The binder covered a largely helical surface of an acyl carrier protein from Nevskiaceae, where hydrophobic side chains lay beside a cluster of acidic ones. The structures were predictions, and each effect came from comparing modelled interfaces, with nothing measured.

Target sequence: MSTPTQAEIFEQIKVLLVELFETDPAKITLEAKLYEDLEIDSIDAIDLILKLKDYTGKKVRPEDFKHVRSVNDVVVAVESLFAAVPATPSSPQ

Starting binder: SNSDEDERELREILEILREIKREMIENILRQYPGDDDEELAKREKEEIWQEFFQAALEIVARLLNN

Here is the predicted structure of the unmutated complex.
């Protein structure tokens, strides 16, 4: 099973934002800020995270969404979840 | 089932977080009442957004990742 592209992940996030928050689709761009531009409250954003947990089938960790501000930040975070392998022993040397 | 109870517990804790966040935002607005303070108030509200989002994610991980 291939992992989704960033474009596919963005489209899924857009669908979820409309479903959960009735966000105007025209406002949903990669650069849009969840709080400042889309007016999504931090606690309400958990509903998005729960849907993304279902979408990816992955566990949710706080570090996976650290410093998330924009829609693009969410896309990148989700992409990383799909690309992640179980904790590898490798570390930069 | 335990998952239904965990989701109910999550929602209860999230509501407590929402109340605490509301009080912190109100305090910021009292500290920065003037137009000159608008940029500082905005920065503080963005930091609170991040703090509460992270706190809520920790609750999700604790209750629903098992």

The binder's first helix faced the target's Asp41, Ile43, Asp44 and Asp47, while its second ran from the target's Tyr35 across Ile46 and Ile49 to Pro62 and Phe65. Each trial mutated the parent sequence, meaning the best binder up to that point.

Trial 1 changed glutamine 54 to asparagine, glutamate 58 to serine and leucine 64 to phenylalanine. The predicted verdict was an impaired binder. Gln54 had hydrogen-bonded to the backbone of target Pro62 and Phe65, which the shorter asparagine apparently could not reach. Ser58 only grazed target Pro62, where glutamate had rested, and position 64 remained peripheral.

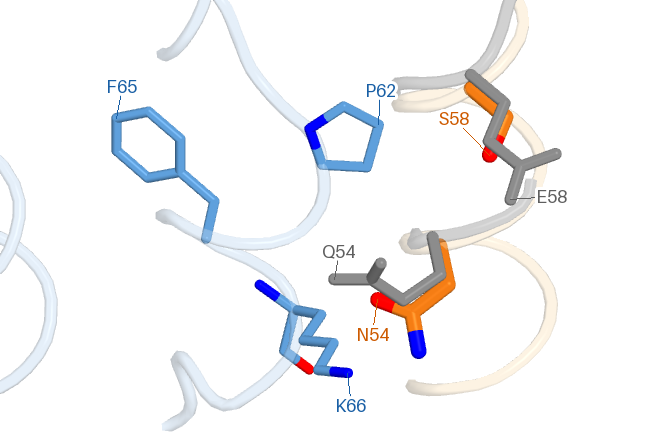
Glutamine 54 to asparagine and glutamate 58 to serine near target Pro62, Phe65 and Lys66, with old side chains gray, new ones orange and target residues blue. Throughout, dashed lines are the polar contacts of just the one model drawn; only those that persist from model to model count as bonds in the text.

With tryptophan 49 to lysine, glutamine 54 to tyrosine and glutamate 58 to leucine in trial 2, the binder was predicted to hold the target far less firmly. No reliable complex emerged. Trp49 had lain against target Leu34, Tyr35, Asp41 and Ser42 and hydrogen-bonded to the Ile40 backbone. A flexible lysine probably could not replace that broad ring, though Gln54 was lost too.

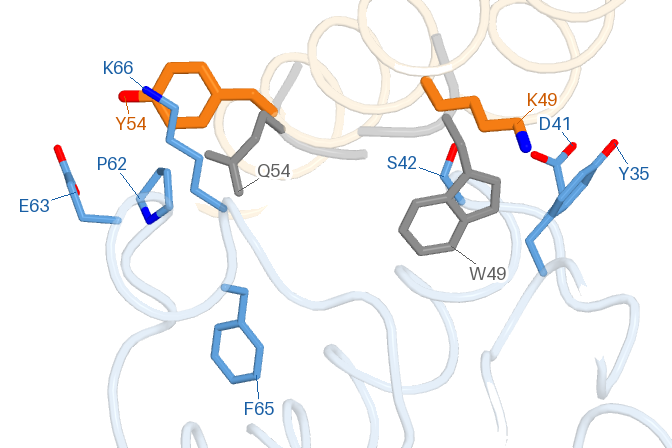
Tryptophan 49 to lysine and glutamine 54 to tyrosine, with target Tyr35, Asp41, Ser42, Pro62 and Phe65.

In trial 3, arginine 18 to phenylalanine, glutamate 46 to lysine, glutamate 58 to lysine and asparagine 65 to serine strongly disfavored predicted binding. The binder's placement became uncertain. Arg18 had formed salt bridges with target Asp41 and Asp44, and Glu46 with target Arg69. Neither replacement could keep these pairings, which may have contributed.

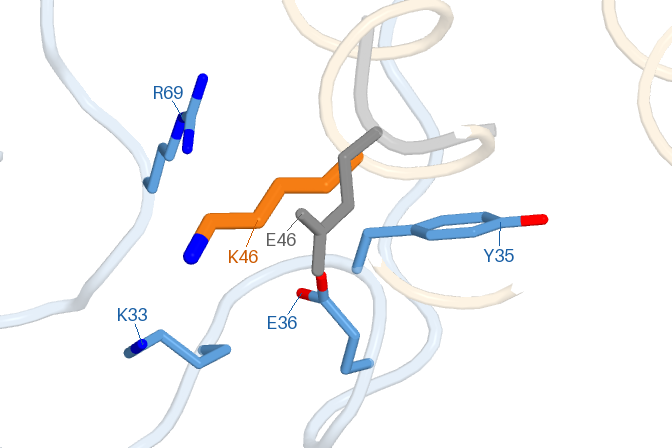
Glutamate 46 to lysine beside target Tyr35, Glu36 and Arg69.

Trial 4 combined leucine 14 to methionine, leucine 17 to tryptophan and leucine 57 to serine. One would expect this variant to bind far more weakly than the parent sequence, and it yielded no dependable model. Leu14 and Leu17 had covered target Ile43, while Leu57 had met target Ile46, Ile49, Pro62 and Phe65. A small, polar serine seemed ill suited to that greasy patch.

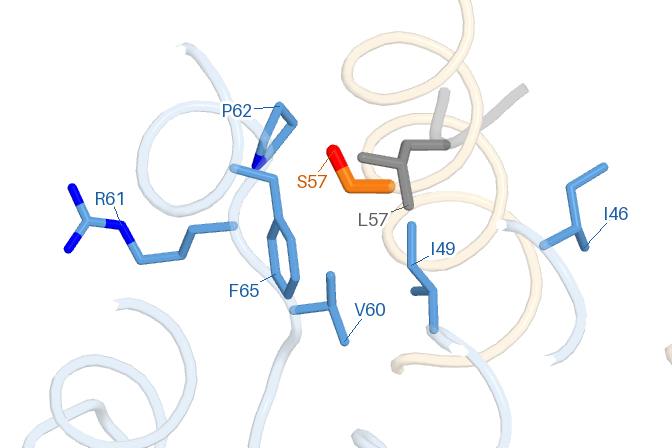
Leucine 57 to serine among target Ile46, Ile49, Pro62 and Phe65.

Trial 5 made arginine 11 to methionine, leucine 17 to tyrosine, phenylalanine 53 to leucine and alanine 56 to glutamate. Predicted binding trailed that of the parent sequence by a wide margin. The salt bridge from Arg11 to target Asp47 vanished, Tyr17 left target Ile43, and Leu53 lost target Ala45 and Ile49. Glu56 hydrogen-bonded to target Ser42 but put a charge against Ile43 and Ile46, plausibly at a cost.

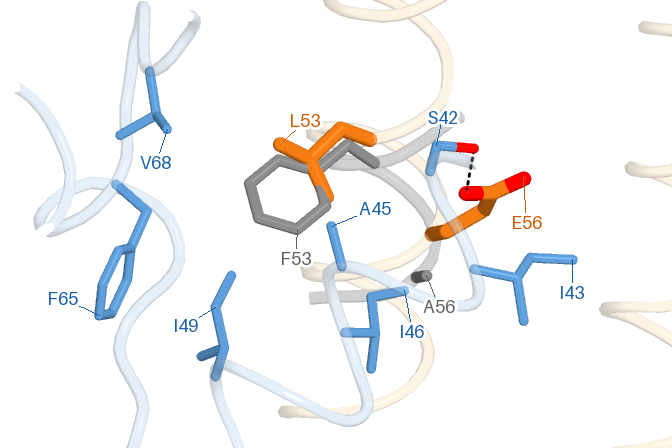
Phenylalanine 53 to leucine and alanine 56 to glutamate, with target Ser42, Ile43, Ile46 and Ile49.

When trial 6 introduced leucine 10 to isoleucine, phenylalanine 52 to tyrosine and leucine 57 to phenylalanine, the prediction was much looser binding. No trustworthy arrangement was found. Leu10 and Phe52 had only skimmed the target, so disturbing the well-packed Leu57 was one possible cause, although the other mutations could have affected the binder's fold.

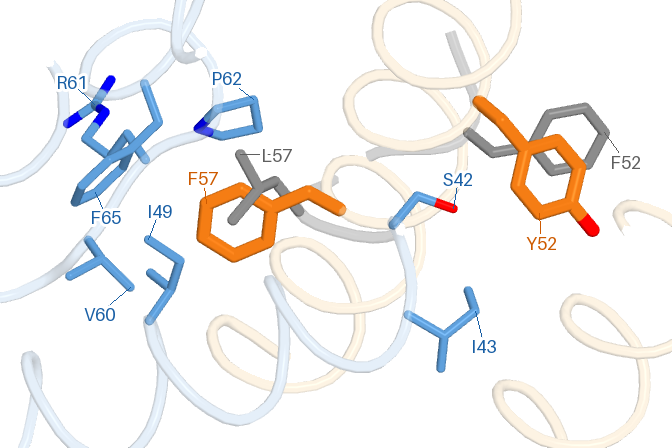
Leucine 57 to phenylalanine and phenylalanine 52 to tyrosine, with target Ser42, Ile43, Pro62 and Phe65.

Trial 7 changed lysine 21 to glutamate, glutamate 44 to leucine and alanine 56 to glycine. The predicted verdict was an improved binder, which became the parent sequence. Position 21 kept its hydrogen bond to target Ser42 but exchanged a salt bridge with Asp41 for a nearby like charge, which did not explain the gain. Leu44 made no lasting contact, and Gly56 largely withdrew from target Ile46. Trp49 now reached target Ala45 and Phe53 reached target Val68, so the helix may have settled more snugly.

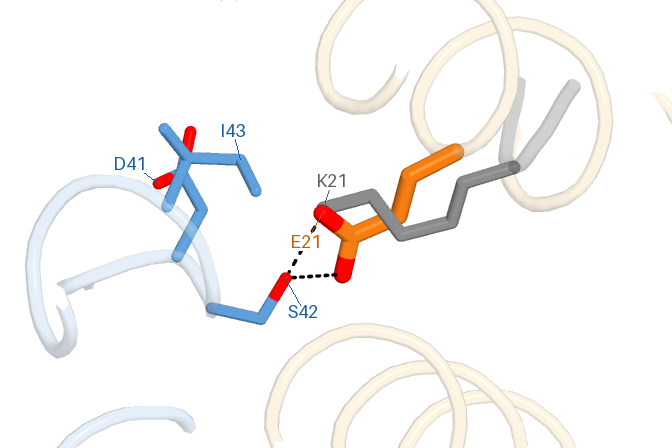
Lysine 21 to glutamate beside target Asp41, Ser42 and Ile43.

With arginine 22 to histidine, isoleucine 28 to valine and phenylalanine 53 to leucine in trial 8, the binder was predicted to hold the target about as firmly, and the parent sequence stayed. Positions 22 and 28 had little or no contact. Leu53 kept only target Ile46 from the ring's broad footprint, but Leu57 regained that residue and Gln54 bonded to the target's Pro62 backbone, perhaps compensating.

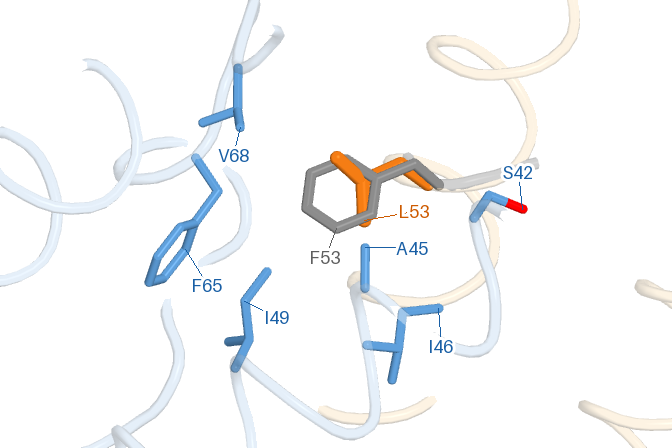
Phenylalanine 53 to leucine among target Ala45, Ile46, Ile49, Phe65 and Val68.

In trial 9, glutamate 21 to aspartate, phenylalanine 52 to methionine and asparagine 65 to aspartate strongly disfavored predicted binding. The shorter Asp21 lost the hydrogen bond to target Ser42 yet stayed near the negative Asp41. Asp65 traded a hydrogen bond to the target's Val60 backbone for a salt bridge with Lys59, and Arg11 parted from target Asp47. These losses seemingly outweighed Met52's new packing against target Ser42 and Ile43.

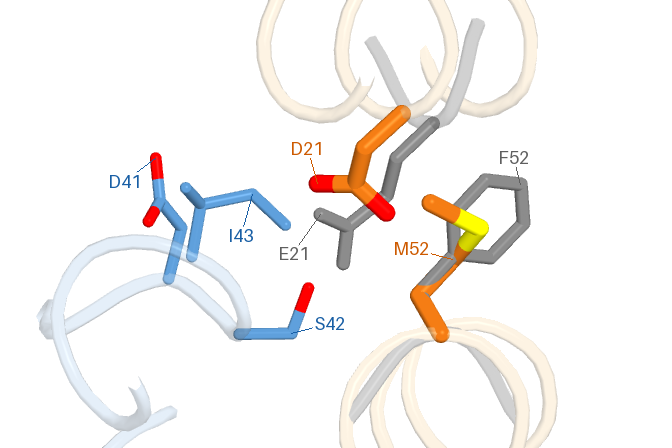
Glutamate 21 to aspartate and phenylalanine 52 to methionine, with target Asp41, Ser42 and Ile43.

Trial 10 combined asparagine 2 to proline, glutamate 7 to tyrosine, phenylalanine 52 to isoleucine and arginine 62 to alanine. One would expect this variant to bind more tightly, and it became the parent sequence. Ile52 sat against target Ser42, which phenylalanine had merely brushed. Glu21 added a hydrogen bond to that serine's backbone, and Ile25 met target Tyr35. The smaller residue at 52 may have allowed a closer approach, though it was not tested alone. Tyr7 grazed target Lys53, and positions 2 and 62 stayed clear.

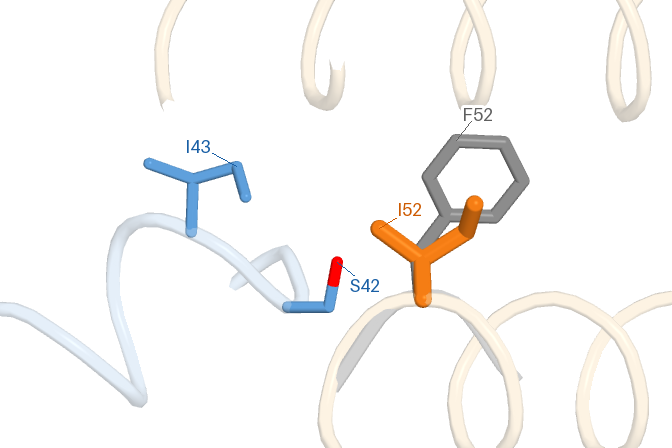
Phenylalanine 52 to isoleucine beside target Ser42 and Ile43.

Trial 11 made phenylalanine 53 to tyrosine, leucine 57 to phenylalanine and alanine 61 to arginine. Predicted binding trailed that of the parent sequence. Tyr53 hydrogen-bonded to the target's Phe65 backbone, Phe57 added target Val60, and Arg61 leaned on target Pro62. However, Gln54 lost its own bond to that backbone and Lys42 its salt bridge with target Glu36, suggesting that the added bulk displaced the helix.

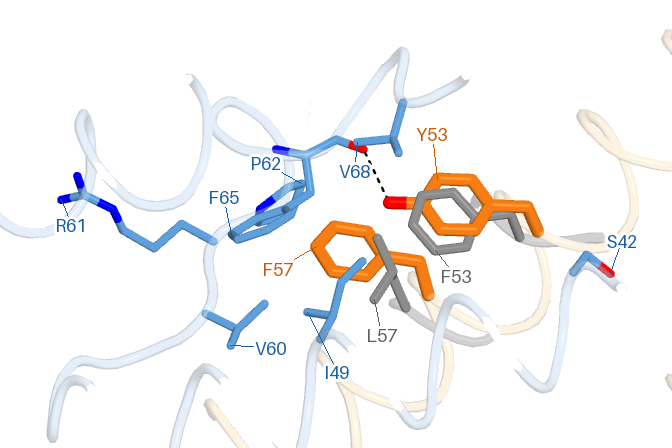
Phenylalanine 53 to tyrosine and leucine 57 to phenylalanine, with target Ile49, Val60, Pro62 and Phe65.

When trial 12 introduced arginine 18 to aspartate, glutamine 50 to arginine and leucine 64 to methionine, the prediction was looser binding. Asp18 replaced the salt bridges to target Asp41 and Asp44 with a like charge near Asp41. Arg50 gave up a hydrogen bond to the target's Val68 backbone and lay against the positive Arg69. Repulsion probably outweighed Met64's new backbone hydrogen bond with target Lys53.

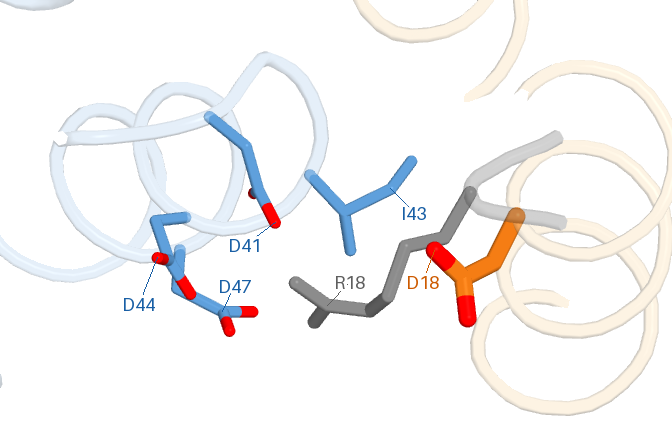
Arginine 18 to aspartate near target Asp41, Ile43 and Asp44.

Trial 13 changed tryptophan 49 to arginine, isoleucine 52 to leucine and asparagine 65 to arginine. The predicted verdict was a severely impaired binder, with no credible docked structure. Losing the tryptophan again suggested that the site around target Leu34 and Tyr35 preferred a flat ring to a charged chain, although the contacts of Ile52 and Asn65 were also at stake.

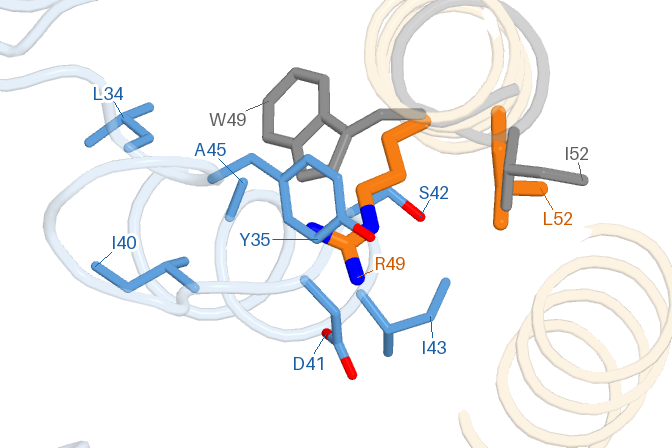
Tryptophan 49 to arginine and isoleucine 52 to leucine, laid onto the parent sequence's pose, with target Leu34, Tyr35, Ile40 and Ser42.

With glutamate 46 to leucine, glutamine 50 to glutamate and leucine 63 to isoleucine in trial 14, the binder was predicted to hold the target about as firmly, so these mutations were not kept. Leu46 rested against target Glu36 and Arg69, removing a repulsion from the former and a salt bridge with the latter, effects that may have cancelled. Glu50 lost the bond to the target's Val68 backbone, and position 63 stayed outside the interface.

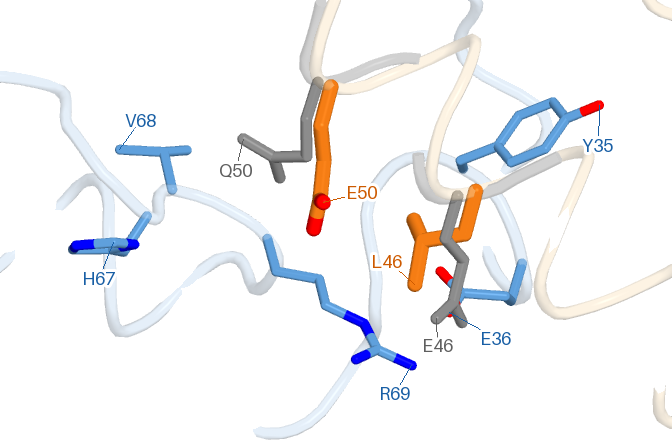
Glutamate 46 to leucine and glutamine 50 to glutamate, with target Glu36, Val68 and Arg69.

In trial 15, leucine 14 to arginine, leucine 17 to arginine, glutamate 21 to tryptophan and phenylalanine 53 to methionine strongly disfavored predicted binding. The complex could not be modelled with confidence. Charges where leucines had faced target Ile43, and a bulky ring where Glu21 had bonded to target Ser42, were plausible causes. The share due to Met53 was unclear, since leucine had been tolerated there in trial 8.

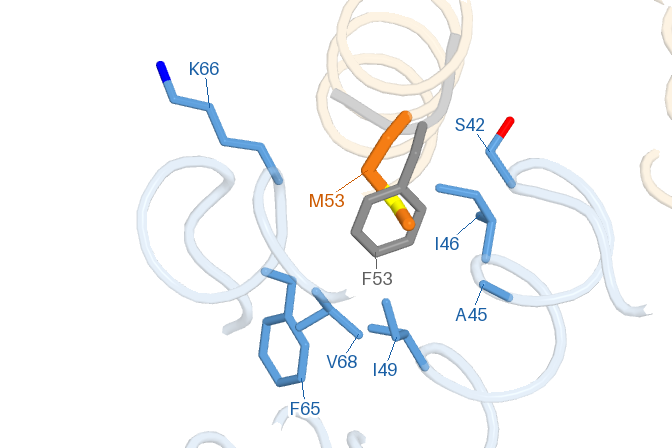
Phenylalanine 53 to methionine among target Ala45, Ile46, Ile49 and Phe65.

Trial 16 combined phenylalanine 53 to tyrosine, leucine 57 to alanine and alanine 61 to glutamate. One would expect this variant to bind more weakly than the parent sequence. Tyr53 hydrogen-bonded to the target's Pro62 backbone but left Ile49, and Glu61 hardly reached the target. Ala57 kept target Pro62 but lost Phe65, probably leaving the hydrophobic patch underfilled.

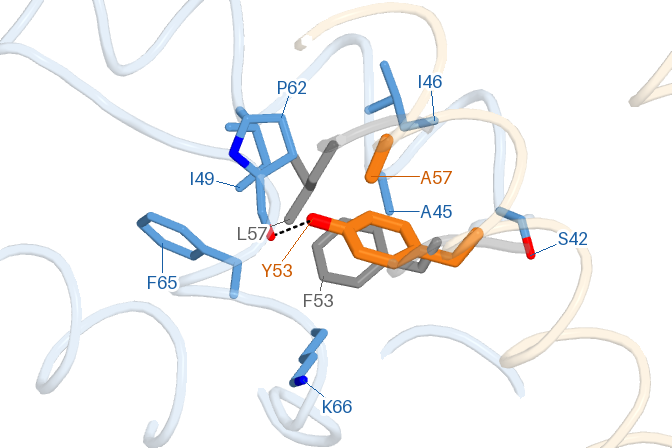
Phenylalanine 53 to tyrosine and leucine 57 to alanine, with target Ile46, Ile49, Pro62 and Phe65.

The best design came from trial 10 and also carried the mutations of trial 7. It had a confidently modelled interface and was predicted to bind far better than the starting binder.

Final binder: SPSDEDYRELREILEILREIEREMIENILRQYPGDDDEELAKRLKEEIWQEIFQAGLEIVAALLNN

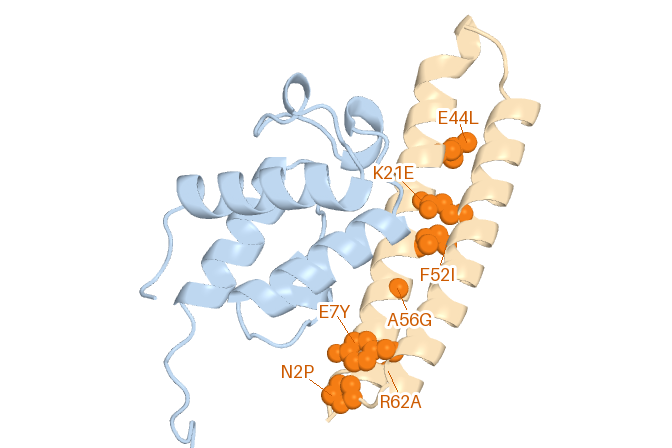
The final complex, with the target pale blue, the binder pale orange and side chains that differ from the start as orange spheres.

Because mutations came in groups, preferences at single positions remained inferences. The predictions favored a hydrophobic core on the binder: tryptophan at 49 against target Leu34 and Tyr35, leucine at 14 over target Ile43 and Ile46, phenylalanine or possibly leucine at 53, and leucine at 57 against target Pro62 and Phe65. Around it, they favored arginines at 11 and 18 for the target's aspartates, glutamate at 21 and isoleucine at 52 for target Ser42, and glutamine at 54 and asparagine at 65 for the target's backbone. Position 56 did best when small, while 46 and 50 tolerated some change. The features to avoid were charges at binder positions 14, 49 and 56, an acid at 18, shorter side chains at 21 and 54, tyrosine at 53, and either shrinking or enlarging Leu57.